# Antibody Fv design against a Halonotius PadR family transcriptional regulator

This site on a PadR family transcriptional regulator from Halonotius mixes charged, polar and hydrophobic groups across helices, loops and strands. A binder has to cover the nonpolar surface while compensating the polar groups for the water they lose.

Target sequence: MNDLSAFQRDLLFVVVSLDDPYGLGIKSELEAYQDREINPGQLYPNLNELAERGYLDKQQQDKRTNRYVPTEKTRRELATRRQWEAERLDEQTPEAIAQ

Starting Fv: VH: QVQLVQSGAEVKKPGASVKVSCKASGYSIVAYKTNWMRQAPGQGLEWMGWIFLARGASTYADKFQGRVTFTLDTSISTAYMELSRLRSDDTAVYYCARLTKKHPERNYWGQGTLVTVSS VL: DVVMTQSPLSLPVTLGQPASISCRSSQSLLDSNGNTRLHWYLQKPGQSPQLLIYLVSNRASGVPDRFSGSGSGTDFTLKISRVEAEDVGVYYCMQNLQEPYTFGQGTKLEIK

The two are predicted to dock like this:
Amino acid sequence: MNDLSAFQRDLLFVVVSLDDPYGLGIKSELEAYQDREINPGQLYPNLNELAERGYLDKQQQDKRTNRYVPTEKTRRELATRRQWEAERLDEQTPEAIAQ
Amino acid sequence: QVQLVQSGAEVKKPGASVKVSCKASGYSIVAYKTNWMRQAPGQGLEWMGWIFLARGASTYADKFQGRVTFTLDTSISTAYMELSRLRSDDTAVYYCARLTKKHPERNYWGQGTLVTVSS
Amino acid sequence: DVVMTQSPLSLPVTLGQPASISCRSSQSLLDSNGNTRLHWYLQKPGQSPQLLIYLVSNRASGVPDRFSGSGSGTDFTLKISRVEAEDVGVYYCMQNLQEPYTFGQGTKLEIK
């Protein structure tokens, strides 16, 4: 995970939070978080790179639609990162802060 | 905060149509299904279906197939349910909801919209 | 369709006494991930439904510990250990294992 850009790390958190992580949904959720438009030309290459690096399993749903399913590697590394963040925030949980 | 705010009560005649709005805040209506339910006076809850723009799909319960249409206007974060050829037994409170399977504890409902169909 | 059947449909209870509501599904609600997709809602008078219990036995945020859920397979129970005035309303079980999502008929809890 330390090999990823800030954009790619945000993408992983968005993907894990979705029931059905399709590109349009990932884009829309990340735009809401960052309060900006996200170019498909930035989004899809980064999703594909995350898949190549073993963070996502890219599954073709139909001819026009792919799902980006988080792998066990992603779940483990995000959990480790969340613990690291909690320790830096004086043991506050991200849920407590986000609320 | 996640919030769903619906349009106000409506009175319609049999044969007319009604369009109920559901404005979402605190999340993307593209990324999640918007479910619709209704509840006739003194009766239980009935699921009508959902719309899911990220998949480009909608599902309608068989009872409503051909009479109900779900749409979204993403520019104003608003979902719509339109029910046509209204009958008196369509009198109900209509709810929109975000119901997720992955995090079922994150369950959000609109306040409801009373639609009265009177002859 | 999965049929959800509640009993009783009317439940008058003395304040401070326990209450129990049964819900039966026409088929197992166990999903492929090992979760049982059965939820309980409370609809207080004049309000929209509010999530009470999710996945059989987990209390939603802010729900008092006098509420508990149990069950497996097709048979489920909601219990209130000591009924309070704020518990008045209609209780629904709901399944979202498969579409159409279906609700029980509702159990109206009243203080007698």
């Amino acid at each position: 995970m330390n090999d990823l850009s800030a954009f790619q790390r945000d993408l992983l958190f968005v993907v894990v939070s979705l029931d059905d992580p399709y590109g349009l949904g990932i884009k829309s959720e990340l735009e809401a978080y960052q309060d900006r438009e996200i170019n498909p030309g930035q989004l899809y290459p980064n999703l594909n790179e995350l898949a190549e690096r073993g963070y996502l399993d890219k599954q073709q749903q139909d001819k026009r639609t792919n799902r980006y399913v988080p792998t066990e590697k992603t779940r483990r590394e995000l959990a480790t990162r969340r613990q690291w963040e909690a320790e830096r925030l004086d043991e506050q949980t991200p849920e407590a802060i986000a609320q | 905060q996640v919030q769903l705010v619906q349009s106000g009560a409506e009175v319609k005649k049999p044969g007319a149509s009604v369009k109920v709005s559901c404005k979402a805040s605190g999340y993307s209506i593209v990324a999640y299904k918007t479910n619709w339910m209704r509840q006739a006076p003194g009766q239980g809850l009935e699921w009508m279906g959902w719309i899911f723009l990220a998949r480009g799909a909608s599902t309608y319960a068989d009872k409503f197939q051909g009479r109900v249409t779900f749409t979204l206007d993403t520019s104003i974060s608003t979902a719509y349910m339109e029910l046509s050829r209204l009958r008196s037994d369509d009198t109900a409170v209509y709810y929109c909801a975000r119901l997720t399977k992955k995090h079922p504890e994150r369950n959000y409902w609109g306040q409801g919209t009373l639609v009265t169909v009177s002859s | 369709d999965v049929v959800m059947t509640q009993s009783p449909l009317s439940l008058p209870v003395t304040l401070g006494q326990p209450a129990s509501i049964s819900c039966r599904s026409s088929q197992s609600l166990l999903d492929s991930n090992g979760n049982t997709r059965l939820h309980w809602y409370l609809q207080k008078p004049g309000q929209s439904p509010q999530l009470l219990i999710y996945l059989v036995s987990n209390r939603a945020s802010g729900v008092p510990d006098r509420f508990s859920g149990s069950g497996s397979g097709t048979d489920f129970t909601l219990k209130i250990s000591r009924v309070e005035a704020e518990d008045v309303g209609v209780y629904y079980c709901m399944q979202n294992l498969q579409e159409p999502y279906t609700f029980g008929q509702g159990t109206k809890l009243e203080i007698k």

All structures here are computed, and every binding outcome is judged from them rather than measured. Binder residues carry H: or L: for the heavy or light chain, and target residues have no prefix. Numbering is sequential along each chain. The parent is the best design so far.

1. L:R37Q replaces a CDR-L1 arginine that has no consistent contact with the target. Carrying it, the binder is predicted to bind better than the starting design, and it becomes the parent. The glutamine makes no lasting contact either, although H:Y32 now rests against E29. Any benefit is probably indirect.

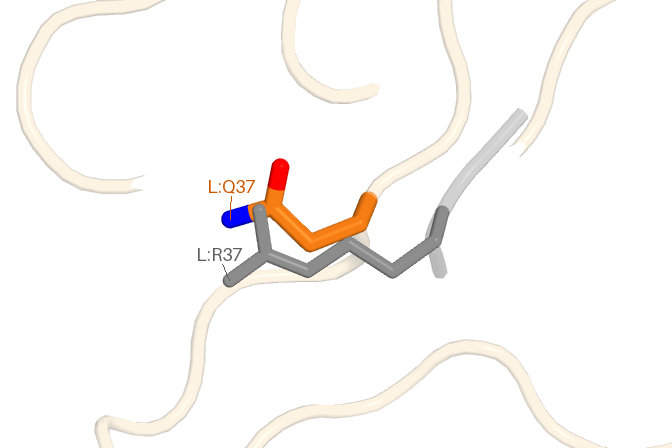
L:R37Q is shown with the old side chain gray and the new one orange; target residues, blue in close-ups, are too distant to appear. In every panel, a dashed line is a polar contact in that particular model; a bond that most other predictions lack is treated as absent in the text.

2. H:Y32L changes a CDR-H1 tyrosine that lies against L18 and E29. Set against the parent, the variant is about equal in predicted binding and is not kept. Leucine only grazes L18, which suggests that the ring's fuller contact adds little.

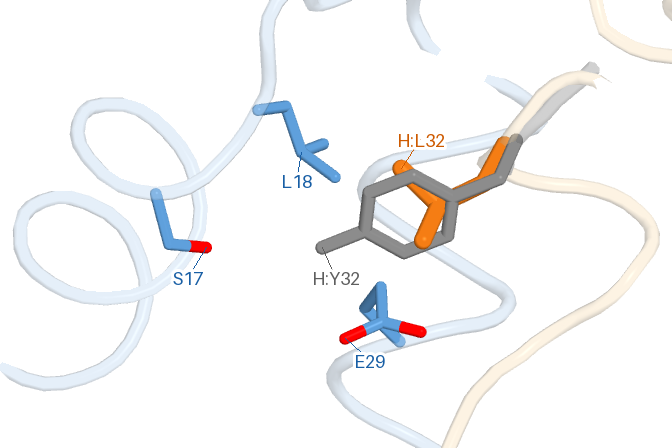
H:Y32L is shown with S17, L18 and E29.

3. H:F52I, H:R55Q and H:T100S come together. In CDR-H2, the phenylalanine contacts D20 and Y22 and the arginine contacts Y22, while the CDR-H3 threonine brushes D19. Owing to these substitutions, the modelled complex strengthens, and all three pass into the new parent. H:I52 still meets D20, H:Q55 just reaches R64, and H:S100 hydrogen-bonds to D19. H:H103 gains a hydrogen bond to the S17 backbone, while H:S28 and H:Y32 lose contacts with E29. The new hydrogen bonds may account for the gain, but no single substitution can be credited.

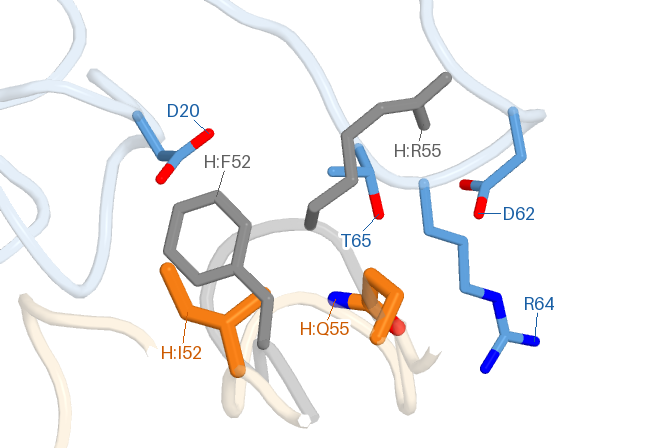
H:R55Q and H:F52I appear with D20, D62, R64 and T65, the old binder overlaid on the new pose.

4. H:K102F replaces a CDR-H3 lysine that hydrogen-bonds to the backbone of V16 and L18, leans on L18, and bonds to D19 through its own backbone. Predicted binding goes down sharply, and the parent stays. The variant cannot be placed reliably. A phenyl ring donates no hydrogen bonds, so losing the lysine's hold on the target backbone is a likely cause.

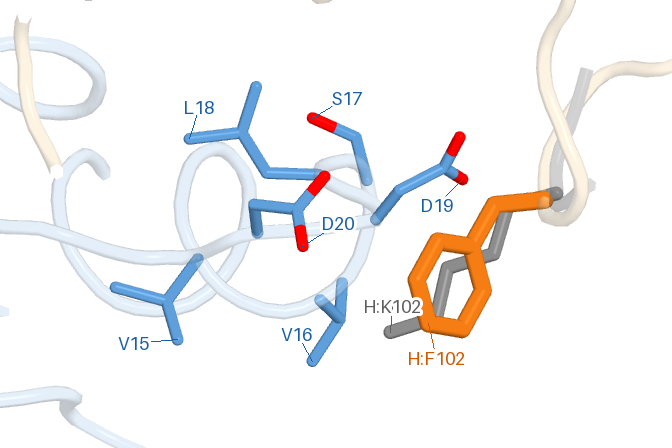
H:K102F is overlaid on the parent's pose beside target residues V15 to D20.

5. H:K33E reverses the charge of a CDR-H1 lysine that forms a salt bridge with D20. With this substitution, the binder is predicted to be severely impaired relative to the parent and is dropped. No dependable pose emerges. The change probably turns an attraction into repulsion between two carboxylates.

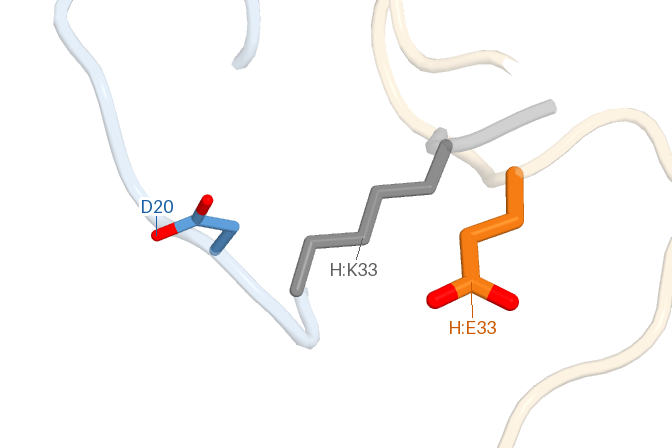
H:K33E is shown with D20.

6. H:A31Y enlarges a CDR-H1 alanine that sits against G25 and E29. Compared with the parent, the variant has far inferior predicted binding and is set aside. Its placement is uncertain. Glycine lets a partner come very close to a helix, and the space that fits a methyl group probably cannot take a tyrosine.

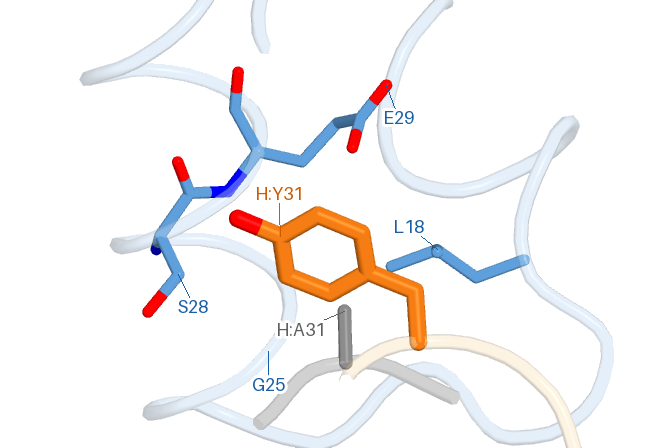
H:A31Y is shown with L18, G25, S28 and E29.

7. H:S28T adds a methyl group to the CDR-H1 serine that hydrogen-bonds to the target's S28. The modelled complex stays about as strong as before, and the parent is retained. Threonine keeps the bond and adds packing against S28 and E29. The shared hydroxyl may explain why the two residues serve equally well.

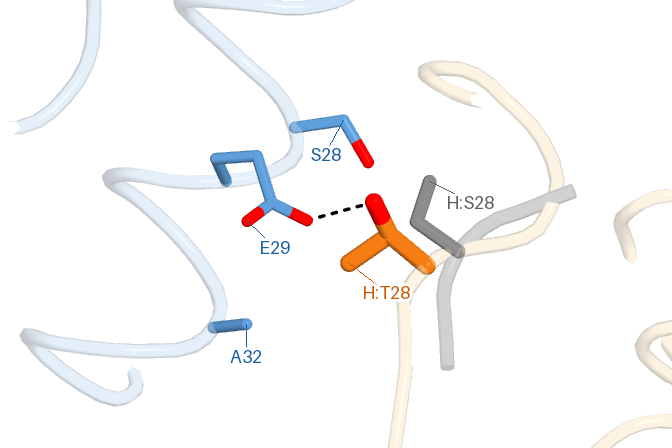
H:S28T is shown with the target's S28, E29 and A32.

8. H:I52E puts an acid in place of the isoleucine resting on D20. Computed binding falls steeply, so isoleucine stays. There is no trustworthy pose to inspect, but a carboxylate would probably repel D20, which both phenylalanine and isoleucine can touch without a charge penalty.

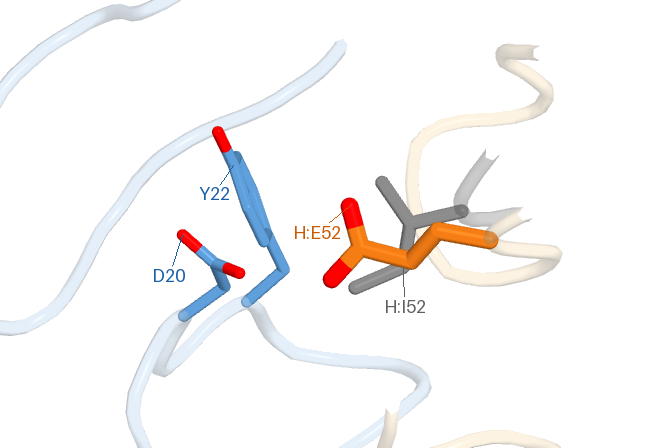
H:I52E is shown with D20 and Y22.

9. H:Q55L replaces the glutamine that lightly contacts R64. Carrying leucine, the binder is predicted to bind less well than the parent and is not kept. The new side chain lies against Y22. That contact apparently fails to offset the cost of a branched, nonpolar residue near the charged R64.

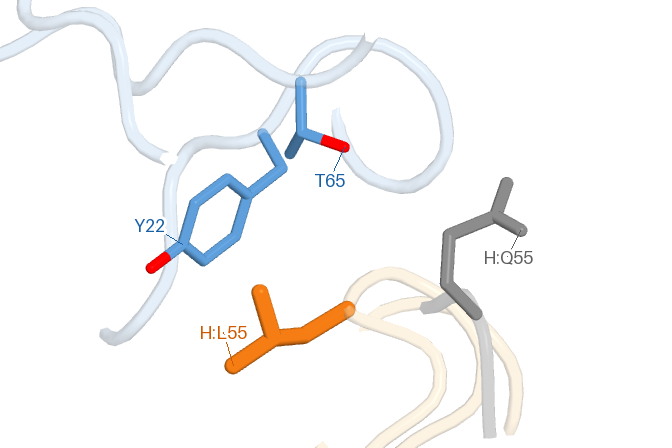
H:Q55L appears with Y22 and T65, the old binder overlaid on the new pose.

10. H:S28R, H:K102M and L:N33Y alter the serine bonded to S28, the lysine holding V16, L18 and D19, and a CDR-L1 asparagine that skims R75. Against the parent, predicted binding proves far inferior, and none is carried forward. The pose shifts: H:R28 hydrogen-bonds to S28 and forms a salt bridge with E29, H:M102 meets P21, V69 and P70, and L:Y33 hydrogen-bonds to Q59 and R67. H:Y32 gains S17 and D19, but H:V30 leaves L24 and S28, and H:A31 leaves G25. The new contacts seem not to replace the original anchoring, though the three effects cannot be separated.

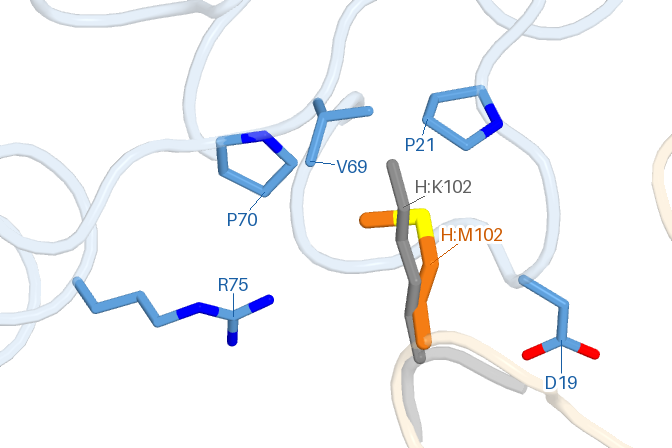
H:K102M appears with D19, P21, V69, P70 and R75, the old binder overlaid on the new pose.

11. H:K102Y puts tyrosine in place of the lysine bonded to the V16 and L18 backbone. As a result, the modelled complex weakens greatly, and the parent stands. The variant has no well-defined pose. Tyrosine can donate a hydrogen bond, but a neutral hydroxyl on a rigid ring is probably a poor substitute for a flexible ammonium group.

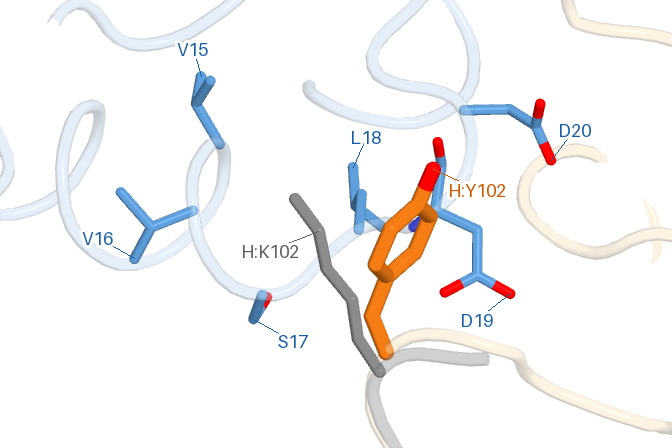
H:K102Y is overlaid on the parent's pose beside target residues V15 to D20.

12. H:Q55M exchanges the glutamine at the edge of R64 for methionine. Predicted binding stays roughly level, and glutamine remains. Methionine settles against D20 and Y22. Its unbranched chain may fit more easily than leucine, but added nonpolar contact here brings no evident gain.

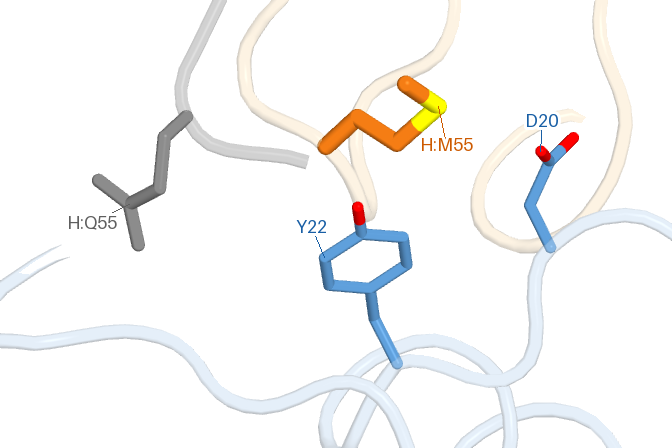
H:Q55M appears with D20 and Y22, the old binder overlaid on the new pose.

13. H:K101N changes a CDR-H3 lysine whose backbone hydrogen-bonds to D19. The binder carrying it is predicted to be much weaker than the parent and is discarded. The backbone bond survives, and H:K102 moves its packing from L18 to D19. These small changes do not explain the loss, although removing a positive charge near D19 and D20 may contribute.

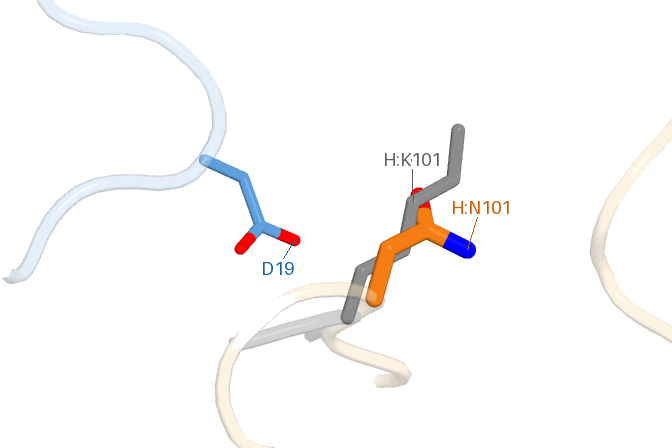
H:K101N is shown with D19.

14. H:K102L substitutes leucine for the lysine that lies along L18 and bonds to V16, L18 and D19. Set beside the parent, the variant is far inferior in computed binding and is not adopted. Its contacts cannot be assigned with confidence. Since an aliphatic residue fares as poorly as the aromatics, the missing amine is a likelier cause than ring bulk alone.

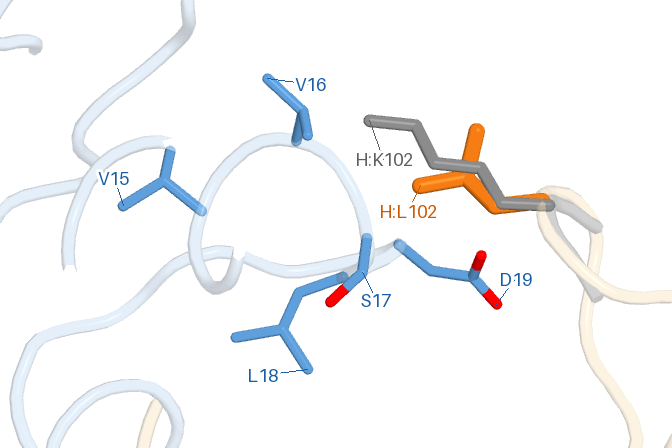
H:K102L is overlaid on the parent's pose beside target residues V15 to D19.

15. H:Q55D places an acid where glutamine makes glancing contact with R64. Owing to this substitution, the predicted complex strengthens, and the variant becomes the parent. Aspartate forms a salt bridge with R64, while H:V30 loses its contact with S28. Charge pairing probably supplies what glutamine, leucine and methionine cannot.

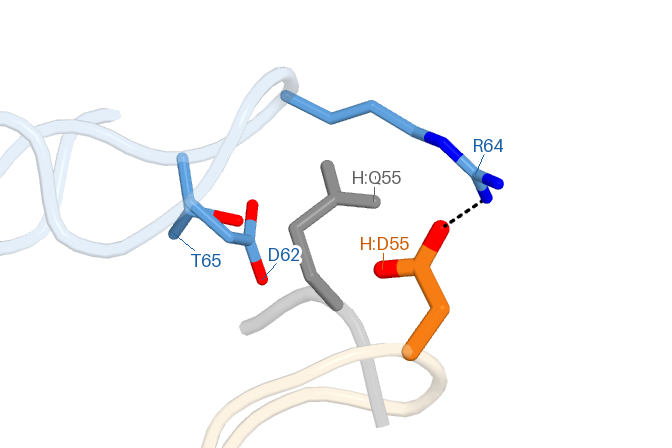
H:Q55D is shown with D62, R64 and T65.

16. H:Y32Q, H:K102L and H:H103Q replace the tyrosine against L18, the lysine engaging V16, L18 and D19, and the histidine bonded to the S17 backbone. Predicted binding drops heavily, and the parent is kept. No reliable pose results. H:K102L alone is very costly in the previous parent and could be enough here, so the other two substitutions cannot be judged.

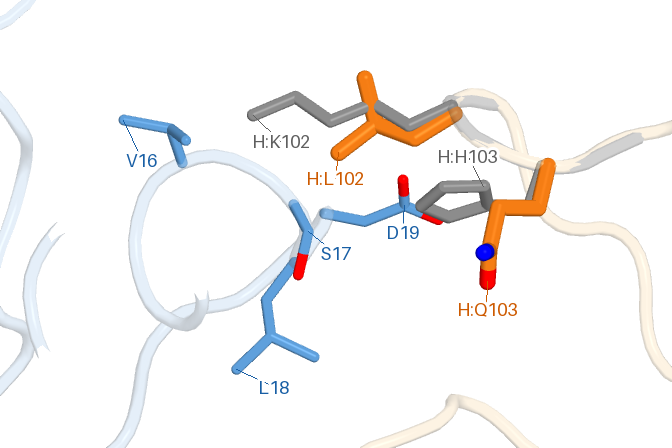
H:K102L and H:H103Q are overlaid on the parent's pose beside V16, S17, L18 and D19.

The best design overall is variant 15, which carries L:R37Q, H:F52I, H:R55D (by way of glutamine) and H:T100S. Its predicted binding is far better than that of the starting design, and its interface is modelled with moderate confidence.

Final Fv: VH: QVQLVQSGAEVKKPGASVKVSCKASGYSIVAYKTNWMRQAPGQGLEWMGWIILADGASTYADKFQGRVTFTLDTSISTAYMELSRLRSDDTAVYYCARLSKKHPERNYWGQGTLVTVSS VL: DVVMTQSPLSLPVTLGQPASISCRSSQSLLDSNGNTQLHWYLQKPGQSPQLLIYLVSNRASGVPDRFSGSGSGTDFTLKISRVEAEDVGVYYCMQNLQEPYTFGQGTKLEIK

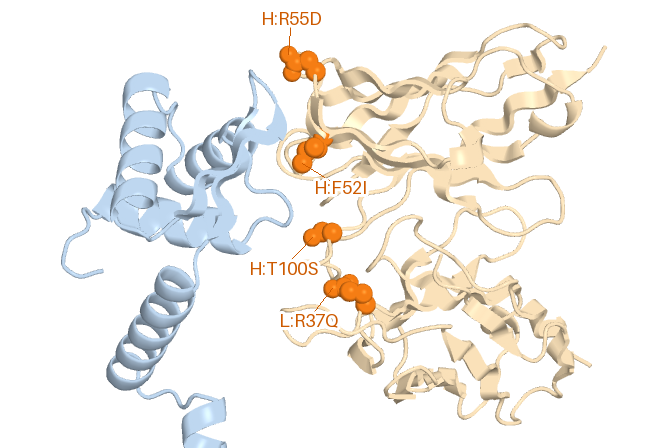
The whole final complex shows the target in pale blue and the binder in pale orange, with side chains that differ from the start as orange spheres.

The predictions favor a heavy-chain interface that matches the target's charges locally: lysine at H:33 for D20, aspartate at H:55 for R64, and lysine at H:101 near D19. They strongly favor lysine at H:102, where it bonds to the V16 and L18 backbone. H:S100 and H:H103 add hydrogen bonds to the same stretch and H:I52 covers D20 and Y22, though their individual gains are not isolated. Along the helix, H:31 is best kept small, while H:28 accepts serine or threonine and H:32 accepts tyrosine or leucine. Glutamine is preferred to arginine at L:37 despite making no steady contact. The predictions argue against acids at H:33 or H:52, a bulky ring at H:31, leucine at H:55, asparagine at H:101, and aromatic or aliphatic replacements for H:K102.